# Minibinder mutations at the surface of TonB

Target, the energy transducer TonB from Erythrobacteraceae: MKKLVSIAIVSAVLAAPLAAQDPGRGQPIIVQTDPSTFVSSLSHELDRQLRRVSYPGGFQQSGVVKVRFVANGHGRAEQVTLFEESGSHSMDRAALRAVHRLDRLGSNARTQMGGQDVLLSIVFATSEREAERLARRTSEENAALIASGKLEPQVLAVTMVPSARG

Starting design, an 85-residue minibinder: MKLRIIQILDLGDGLRDIEASDEEGKNTLEIKIRKDENGKYYMYFPLRTPKKPYIKQRIKFLEKEPTDEEIEKVIKEAEEIIENL

Here is the predicted structure of the unmutated complex.
């Protein structure tokens, strides 16, 4: 995304009806930083669902699955799509199934106002060192998507290493 | 000017990198949550701006994972630093 296009998009967004969309809710508080609690809930619930759907010993090779979804106000993920394949069909299916089964996600201002758009990158790795390396590389890739404008401004990019031992 | 969280890297065990940026991408705050060798949490938060590409970071030691309020305070302090440059 070119810098001039980003400025134009910001101007259009400032005229956008975000404030107008909230008059029926009474107290719309736009909180720029409450995503941290939401992300903690996502981490815990993702681990829970992965344990229920994944092969218990983990996968034979490392990979990263990128899943796009909208977290709603009822603790669930909607509009779940595969944003980027890992190269392993079983890994991709496990990630998609786990995200489809999320049912206890925390809320934030955006989930209460129609949904929090998320790009979730799930790192599956064969060792702790490789998991950290892949997670950092994936975070850099997602930062480049943000910087180039290939992700919409409202999308929260989250990269996670599931904490399950297997 | 406002810094908005645009990316979170969750490494597990409370270790996180949180990136906040303004709409133009000119000012970037990173908040890195780490543990020391004794298992105590701390935050390290470098700030990059067009006028000063590296502003002295602070390290804040914590008893537990930082709360959302503590993270918000760091972001607000960074916004104030930028406005006074």
């Amino acid at each position: 995304m070119k810098k001039l296009v980003s400025i134009a998009i910001v101007s259009a967004v400032l005229a956008a009806p975000l404030a107008a969309q909230d008059p029926g809710r009474g107290q719309p508080i736009i909180v720029q930083t409450d995503p941290s609690t939401f992300v903690s809930s996502l981490s815990h619930e993702l681990d829970r669902q992965l344990r229920r759907v994944s092969y218990p010993g983990g996968f034979q090779q490392s990979g990263v699955v990128k899943v796009r979804f909208v977290a709603n106000g009822h603790g669930r993920a909607e509009q779940v799509t595969l944003f980027e394949e890992s190269g392993s069909h079983s890994m991709d299916r496990a990630a998609l199934r786990a995200v489809h089964r999320l049912d206890r996600l925390g809320s934030n201002a955006r989930t209460q106002m129609g949904g929090q758009d998320v790009l979730l990158s799930i790192v599956f790795a064969t060792s702790e060192r490789e998991a950290e390396r892949l997670a950092r590389r994936t975070s850099e890739e997602n930062a480049a998507l943000i910087a180039s404008g290939k992700l919409e401004p409202q999308v929260l990019a989250v990269t996670m290493v599931p904490s399950a031992r297997g | 000017m406002k810094l908005r969280i645009i990316q979170i890297l969750d490494l597990g065990d409370g270790l996180r990198d949180i990136e906040a940026s303004d709409e133009e991408g000119k000012n970037t705050l990173e908040i890195k949550i780490r543990k020391d060798e004794n298992g105590k949490y701390y935050m390290y938060f470098p700030l990059r701006t067009p006028k000063k590409p590296y502003i002295k970071q602070r390290i804040k030691f914590l008893e537990k994972e930082p709360t959302d309020e503590e993270i918000e305070k760091v972001i607000k302090e960074a916004e104030e630093i930028i406005e006074n440059l």

## The site

The binder's first strand lay along TonB's strand at Ala157 to Val161, paired with it through backbone hydrogen bonds. On one side, the binder faced the target helix carrying Pro35, Ser36 and Val39. On the other, it faced the helix carrying Glu132, Arg136 and Ser139.

All complexes described here were modeled, and the binding outcomes are predictions drawn from those models, not measurements. Each mutant was made from the best design up to that point, called the working design, and compared with it.

## The binder's loop at 25 and its helix

G25L increased predicted affinity. Gly25, in a binder loop, had made no lasting contact, whereas leucine packed against target Ile146. The pose shifted and binder Leu9 lost its packing on target Ser139, but covering a hydrophobic side chain plausibly outweighed that loss. This mutant became the working design.

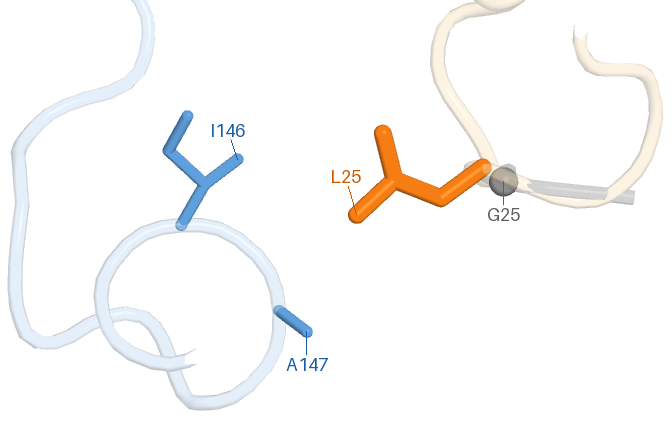
G25L beside target Ile146 and Ala147, with the old side chain in gray, the new one in orange and target residues in blue. Only one of the repeated predictions is pictured each time, with dashes for its possible hydrogen bonds; a bond that most other predictions lack is treated as absent in the text.

With K76L, in the binder's helix, predicted affinity was essentially unchanged. Neither lysine nor leucine engaged TonB, so the added hydrophobic surface had no evident partner. The mutation was not kept.

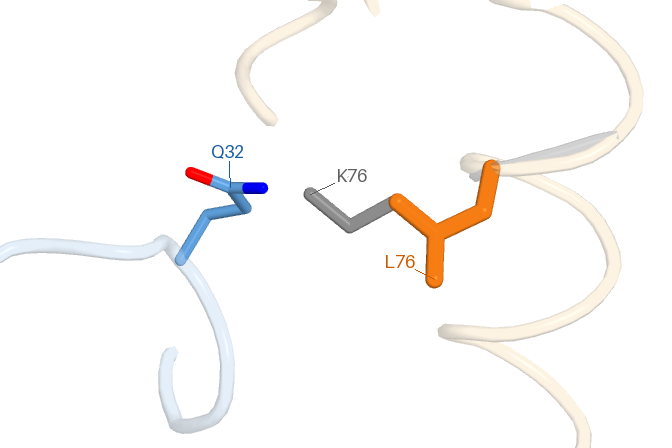
K76L and target Gln32, with the old binder laid onto the new pose.

## The first two strands

Combining I5E and D17E made predicted affinity much lower. Ile5, on the binder's first strand, had packed on target Pro35, and Asp17, on the second, had formed a salt bridge with target Arg136. The mutant could not be placed reliably on TonB and was dropped. Putting a charge at a nonpolar contact was the more drastic change chemically, though this pair alone could not assign the loss.

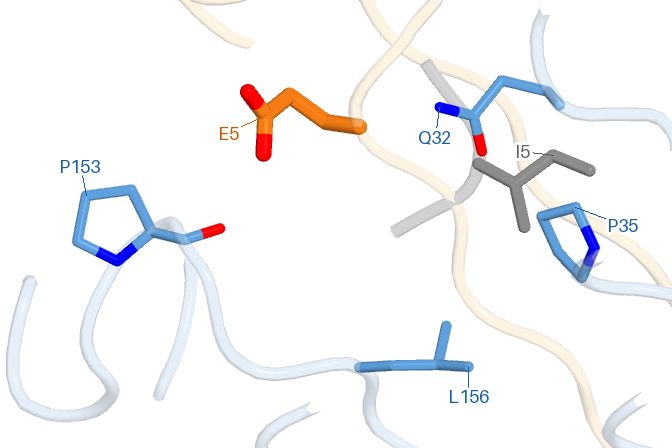
I5E near target Gln32, Pro35, Pro153 and Leu156, with the mutant laid onto the earlier pose.

Q7K with R16Y brought a large decrease in predicted affinity. Binder Gln7 had hydrogen-bonded to target Ser139 and packed on it and Ala157, while binder Arg16 had hydrogen-bonded to target Ser36 and Ser40. No dependable pose emerged, and the pair was discarded. Either replacement could have disrupted these polar contacts, since lysine cannot accept hydrogen bonds as an amide does, and tyrosine lacks arginine's charge and flexibility.

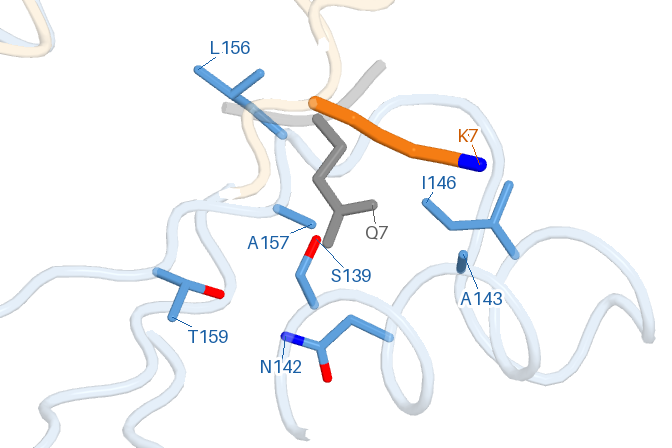
Q7K among target Ser139, Asn142, Ala143, Ile146 and Ala157, with the mutant laid onto the earlier pose.

For I8W plus R16E, predicted affinity was far lower. Like the isoleucine before it, binder Trp8 paired with the backbone of target Ala157 and Thr159 and packed on Val39, and it also reached target Pro35 and Ser36. Binder Glu16, however, made none of arginine's hydrogen bonds to the serines. That loss may have been responsible, but so may crowding by tryptophan. Neither mutation was retained.

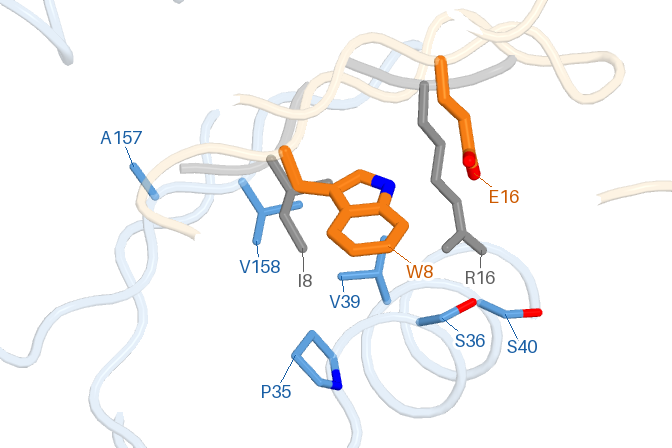
I8W and R16E facing target Pro35, Ser36, Val39, Ser40 and Ala157.

Q7N and E19Q together raised predicted affinity. The shorter amide of binder Asn7 gave up the hydrogen bond to target Ser139's side chain but kept the one to its backbone, and packed on target Ile146 as well as Ala157. Binder Gln19 only grazed target Ala143, where glutamate had made no stable contact. Binder Ile8 and Leu9 also gained packing on target Leu156 and Ser139, respectively. The first strand seemed to sit more snugly, although neither mutation could be credited alone. Both entered the working design.

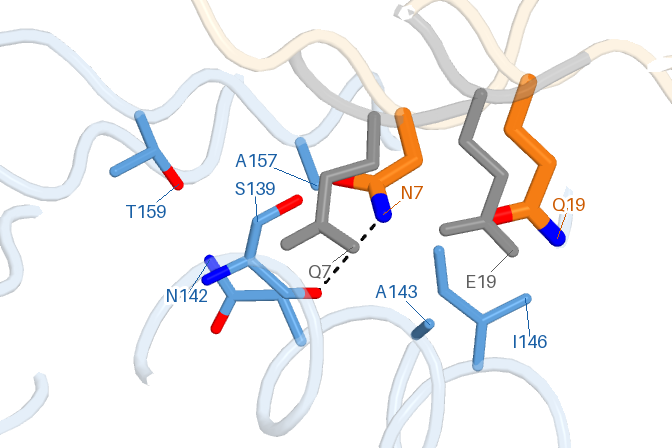
Q7N and E19Q near target Ser139, Asn142, Ala143, Ile146 and Ala157.

R4Q paired with F45K left predicted affinity about level. Glutamine lost the hydrogen bond from binder Arg4 to the backbone of target Pro153, and binder Ile8 came off target Pro35 and Leu156. Binder loop position 45 stayed clear of TonB with either residue. The lost contacts appeared dispensable, but the working design stayed as it was.

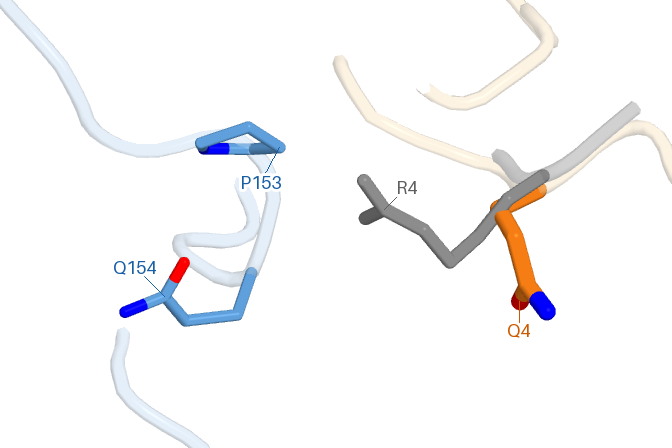
R4Q beside target Pro153 and Gln154.

R16L, made alone, decreased predicted affinity sharply and was dropped. Binder Arg16 had been hydrogen-bonded to target Ser36, and with leucine there the model found no convincing pose. Together with the tyrosine and glutamate mutants, this suggested that the position needed a long, positively charged hydrogen-bond donor facing the serines.

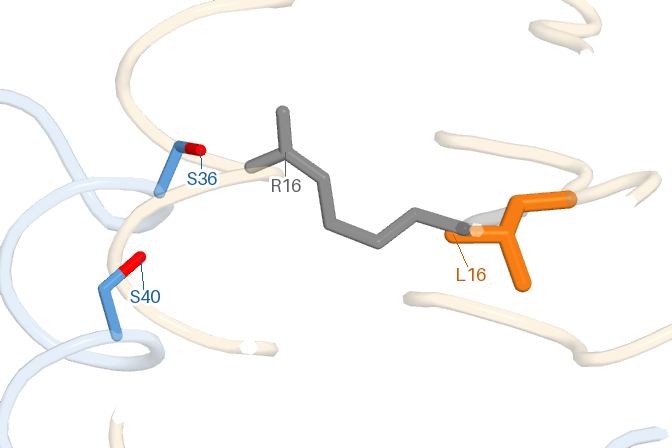
R16L opposite target Ser36 and Ser40, with the mutant laid onto the earlier pose.

## Strand 5 and the region around the strand 1–2 turn

K60T made no appreciable difference to predicted affinity. The pose moved, but neither residue at this position on the binder's fifth strand held a contact with TonB. It was not carried forward.

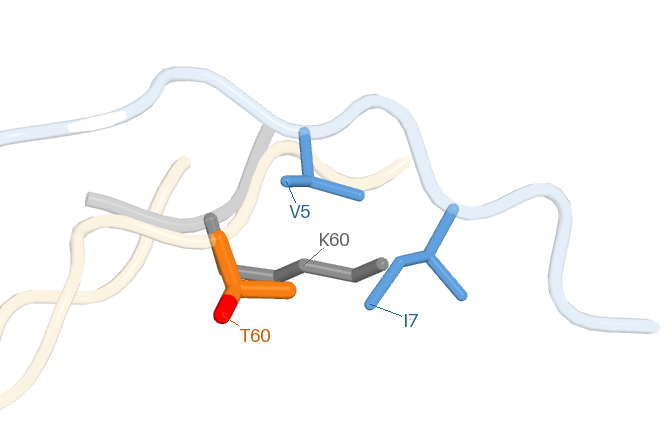
K60T with target Val5 and Ile7, the old binder laid onto the new pose.

After D10I, predicted affinity stayed about the same. Binder Asp10 had paired with the backbone of target Thr159. Isoleucine kept that bond, extended the pairing to target Val161 and packed on Val39 and Met160. Meanwhile binder Arg16 lost its hydrogen bond to target Ser36, so gains and losses may have canceled. Aspartate was retained.

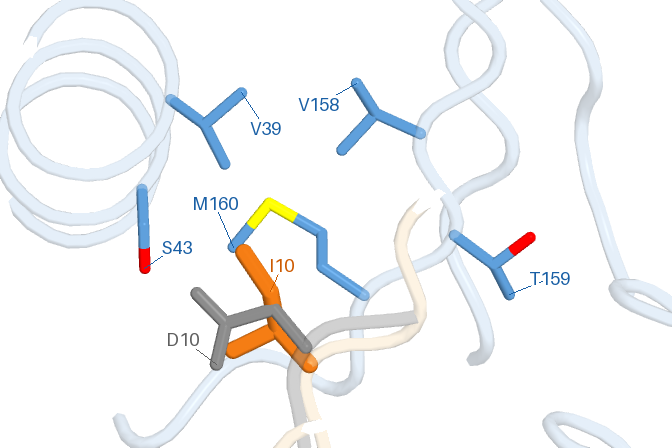
D10I among target Val39, Ser43, Val158, Thr159 and Met160.

D10L with R34Y also produced no clear change in predicted affinity. Binder Leu10 made the same new contacts as isoleucine had. On the third strand, Tyr34 removed a positive charge from beside target Arg136 and only brushed that residue. However, the pose shifted, breaking the contacts of binder Ile8, Arg16 and Asp17 with target Pro35, Ser36 and Arg136, respectively. These losses perhaps offset any benefit, and the pair was set aside.

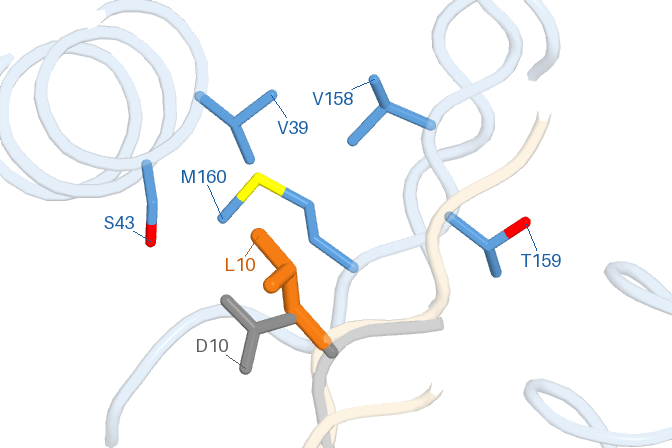
D10L near target Val39, Ser43, Thr159 and Met160, with the old binder laid onto the new pose.

Predicted affinity was higher with L15K and D17E. Leu15, on the binder's second strand, had no regular partner, but lysine formed a salt bridge with target Glu132, at the price of lying near target Arg136. Binder Glu17 preserved the salt bridge to Arg136, so the strand now offered an opposite charge to each. As the pose shifted, binder Arg16 traded target Ser36 for Ser40 and packed on Val39. Binder Leu25 reached target Ala147, while binder Asn7 lost its packing on Ala157. The new salt bridge was a plausible source of the gain, and both mutations joined the working design.

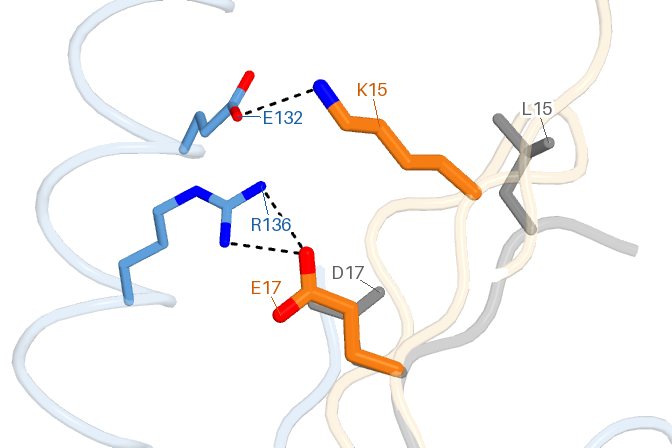
L15K and D17E facing target Glu132 and Arg136, with the old binder laid onto the new pose.

## The binder's helix and the edges of the interface

E69S and E79D, both in the binder's helix, lowered predicted affinity. Neither position contacted TonB consistently before or after. The effect seemed indirect: the pose shifted, binder Lys15 lost its salt bridge, binder Ile8 left target Leu156, and binder Glu72 came close to the like charge of target Asp34. Serine and aspartate both favor helices less than glutamate does, which may have contributed. The pair was dropped.

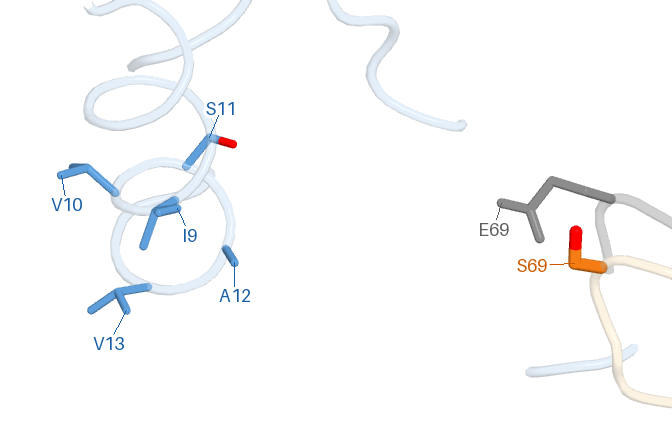
E69S with target Ile9, Val10, Ser11, Ala12 and Val13.

K2Y with E17D held predicted affinity roughly constant and was not adopted. Binder position 2 made no persistent contact either way, and Asp17 bridged to target Arg136 just as glutamate had. Either acid apparently served, which pointed to Lys15 as the likelier source of the earlier gain.

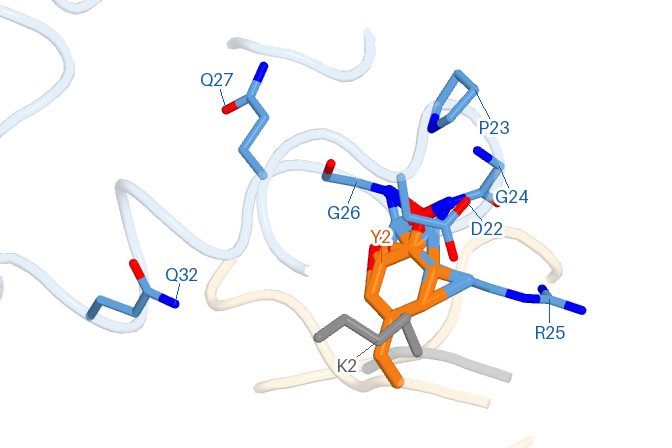
K2Y near target Asp22 through Gln27 and Gln32.

When E72G and I75W were combined, predicted affinity fell steeply. Binder Glu72 had only skimmed target Gln32, Ile75 was by then out of contact, and neither replacement engaged TonB. The pose shifted, separating binder Lys15 from target Glu132 and binder Asp68 from target Asp34. A flexible glycine or a bulky tryptophan could have disturbed the helix and its placement. Neither was kept.

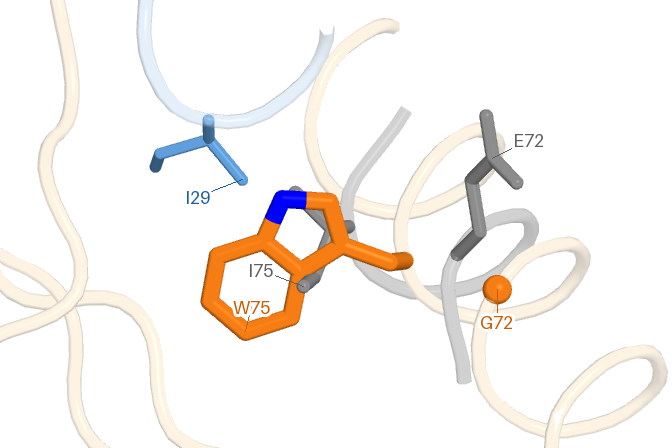
E72G and I75W with target Ile29, the old binder laid onto the new pose.

E30Y together with P53I decreased predicted affinity, and the pair was discarded. These positions, on the binder's third strand and in a loop, had no sustained contact with TonB in either design. The contacts did not explain the result.

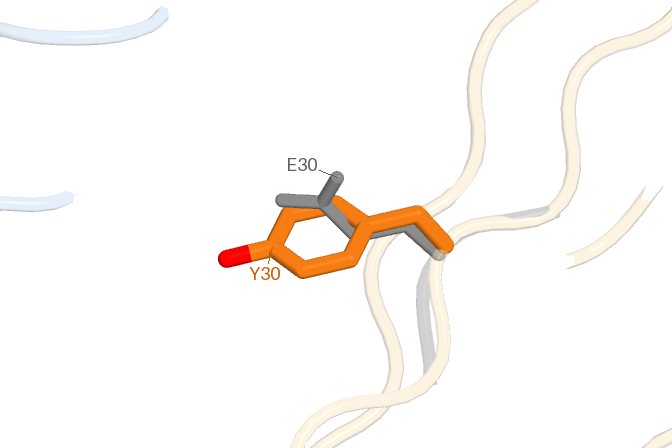
E30Y, with no target residue close enough to be drawn.

With I5E alone, predicted affinity was much lower. Binder Ile5 had packed on target Pro35, whereas glutamate made only a glancing contact with target Pro153. Binder Ile71 also lost Pro35, and binder Arg16 lost target Val39. A charged side chain probably broke up the nonpolar cluster around the proline, which could also account for the earlier loss with I5E and D17E. Isoleucine stayed.

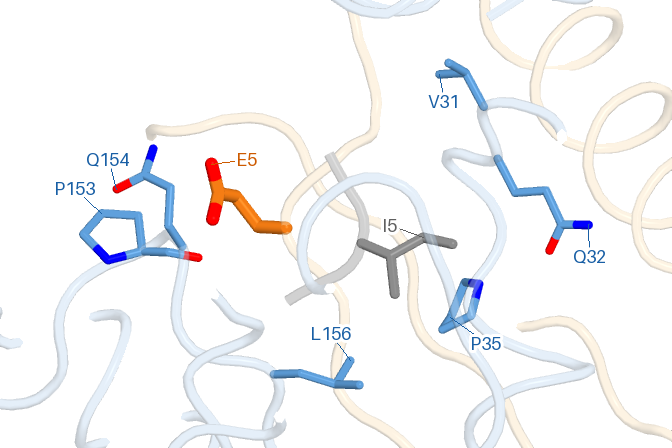
I5E among target Val31, Gln32, Pro35, Pro153 and Leu156.

## The resulting design

The best design overall carried Q7N, L15K, D17E, E19Q and G25L. Its predicted affinity was far higher than the starting design's, and its interface was modeled with confidence.

Final sequence: MKLRIINILDLGDGKREIQASDEELKNTLEIKIRKDENGKYYMYFPLRTPKKPYIKQRIKFLEKEPTDEEIEKVIKEAEEIIENL

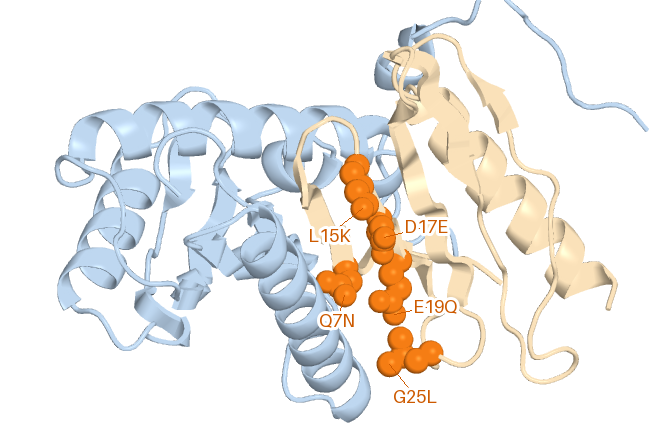
The whole final complex, with TonB in pale blue, the binder in pale orange and side chains that differ from the start as orange spheres.

## What TonB wants from a binder

The predictions favored a binder strand paired, through positions 6, 8 and 10, with the backbone of target Ala157, Thr159 and Val161. Nonpolar side chains flanked that pairing: binder Ile5 and Ile71 on target Pro35, Ile8 on Val39 and Leu156, Leu9 against the helix at Ala135 to Ser139, and Leu25 on Ile146 and Ala147.

Among polar contacts, they favored an amide at binder position 7 for target Ser139, arginine at 16 for Ser36 or Ser40, lysine at 15 for Glu132, and either acid at 17 for Arg136. Binder Asp68 also hydrogen-bonded to target Ser36 and Thr37, though it was never varied.

The clearest things to avoid were glutamate at binder position 5 and replacement of Arg16. Extra hydrophobic packing at position 10 brought no predicted gain. Mutations away from the interface were neutral at best, and those that put weaker helix formers into the binder's helix came with lower predicted affinity.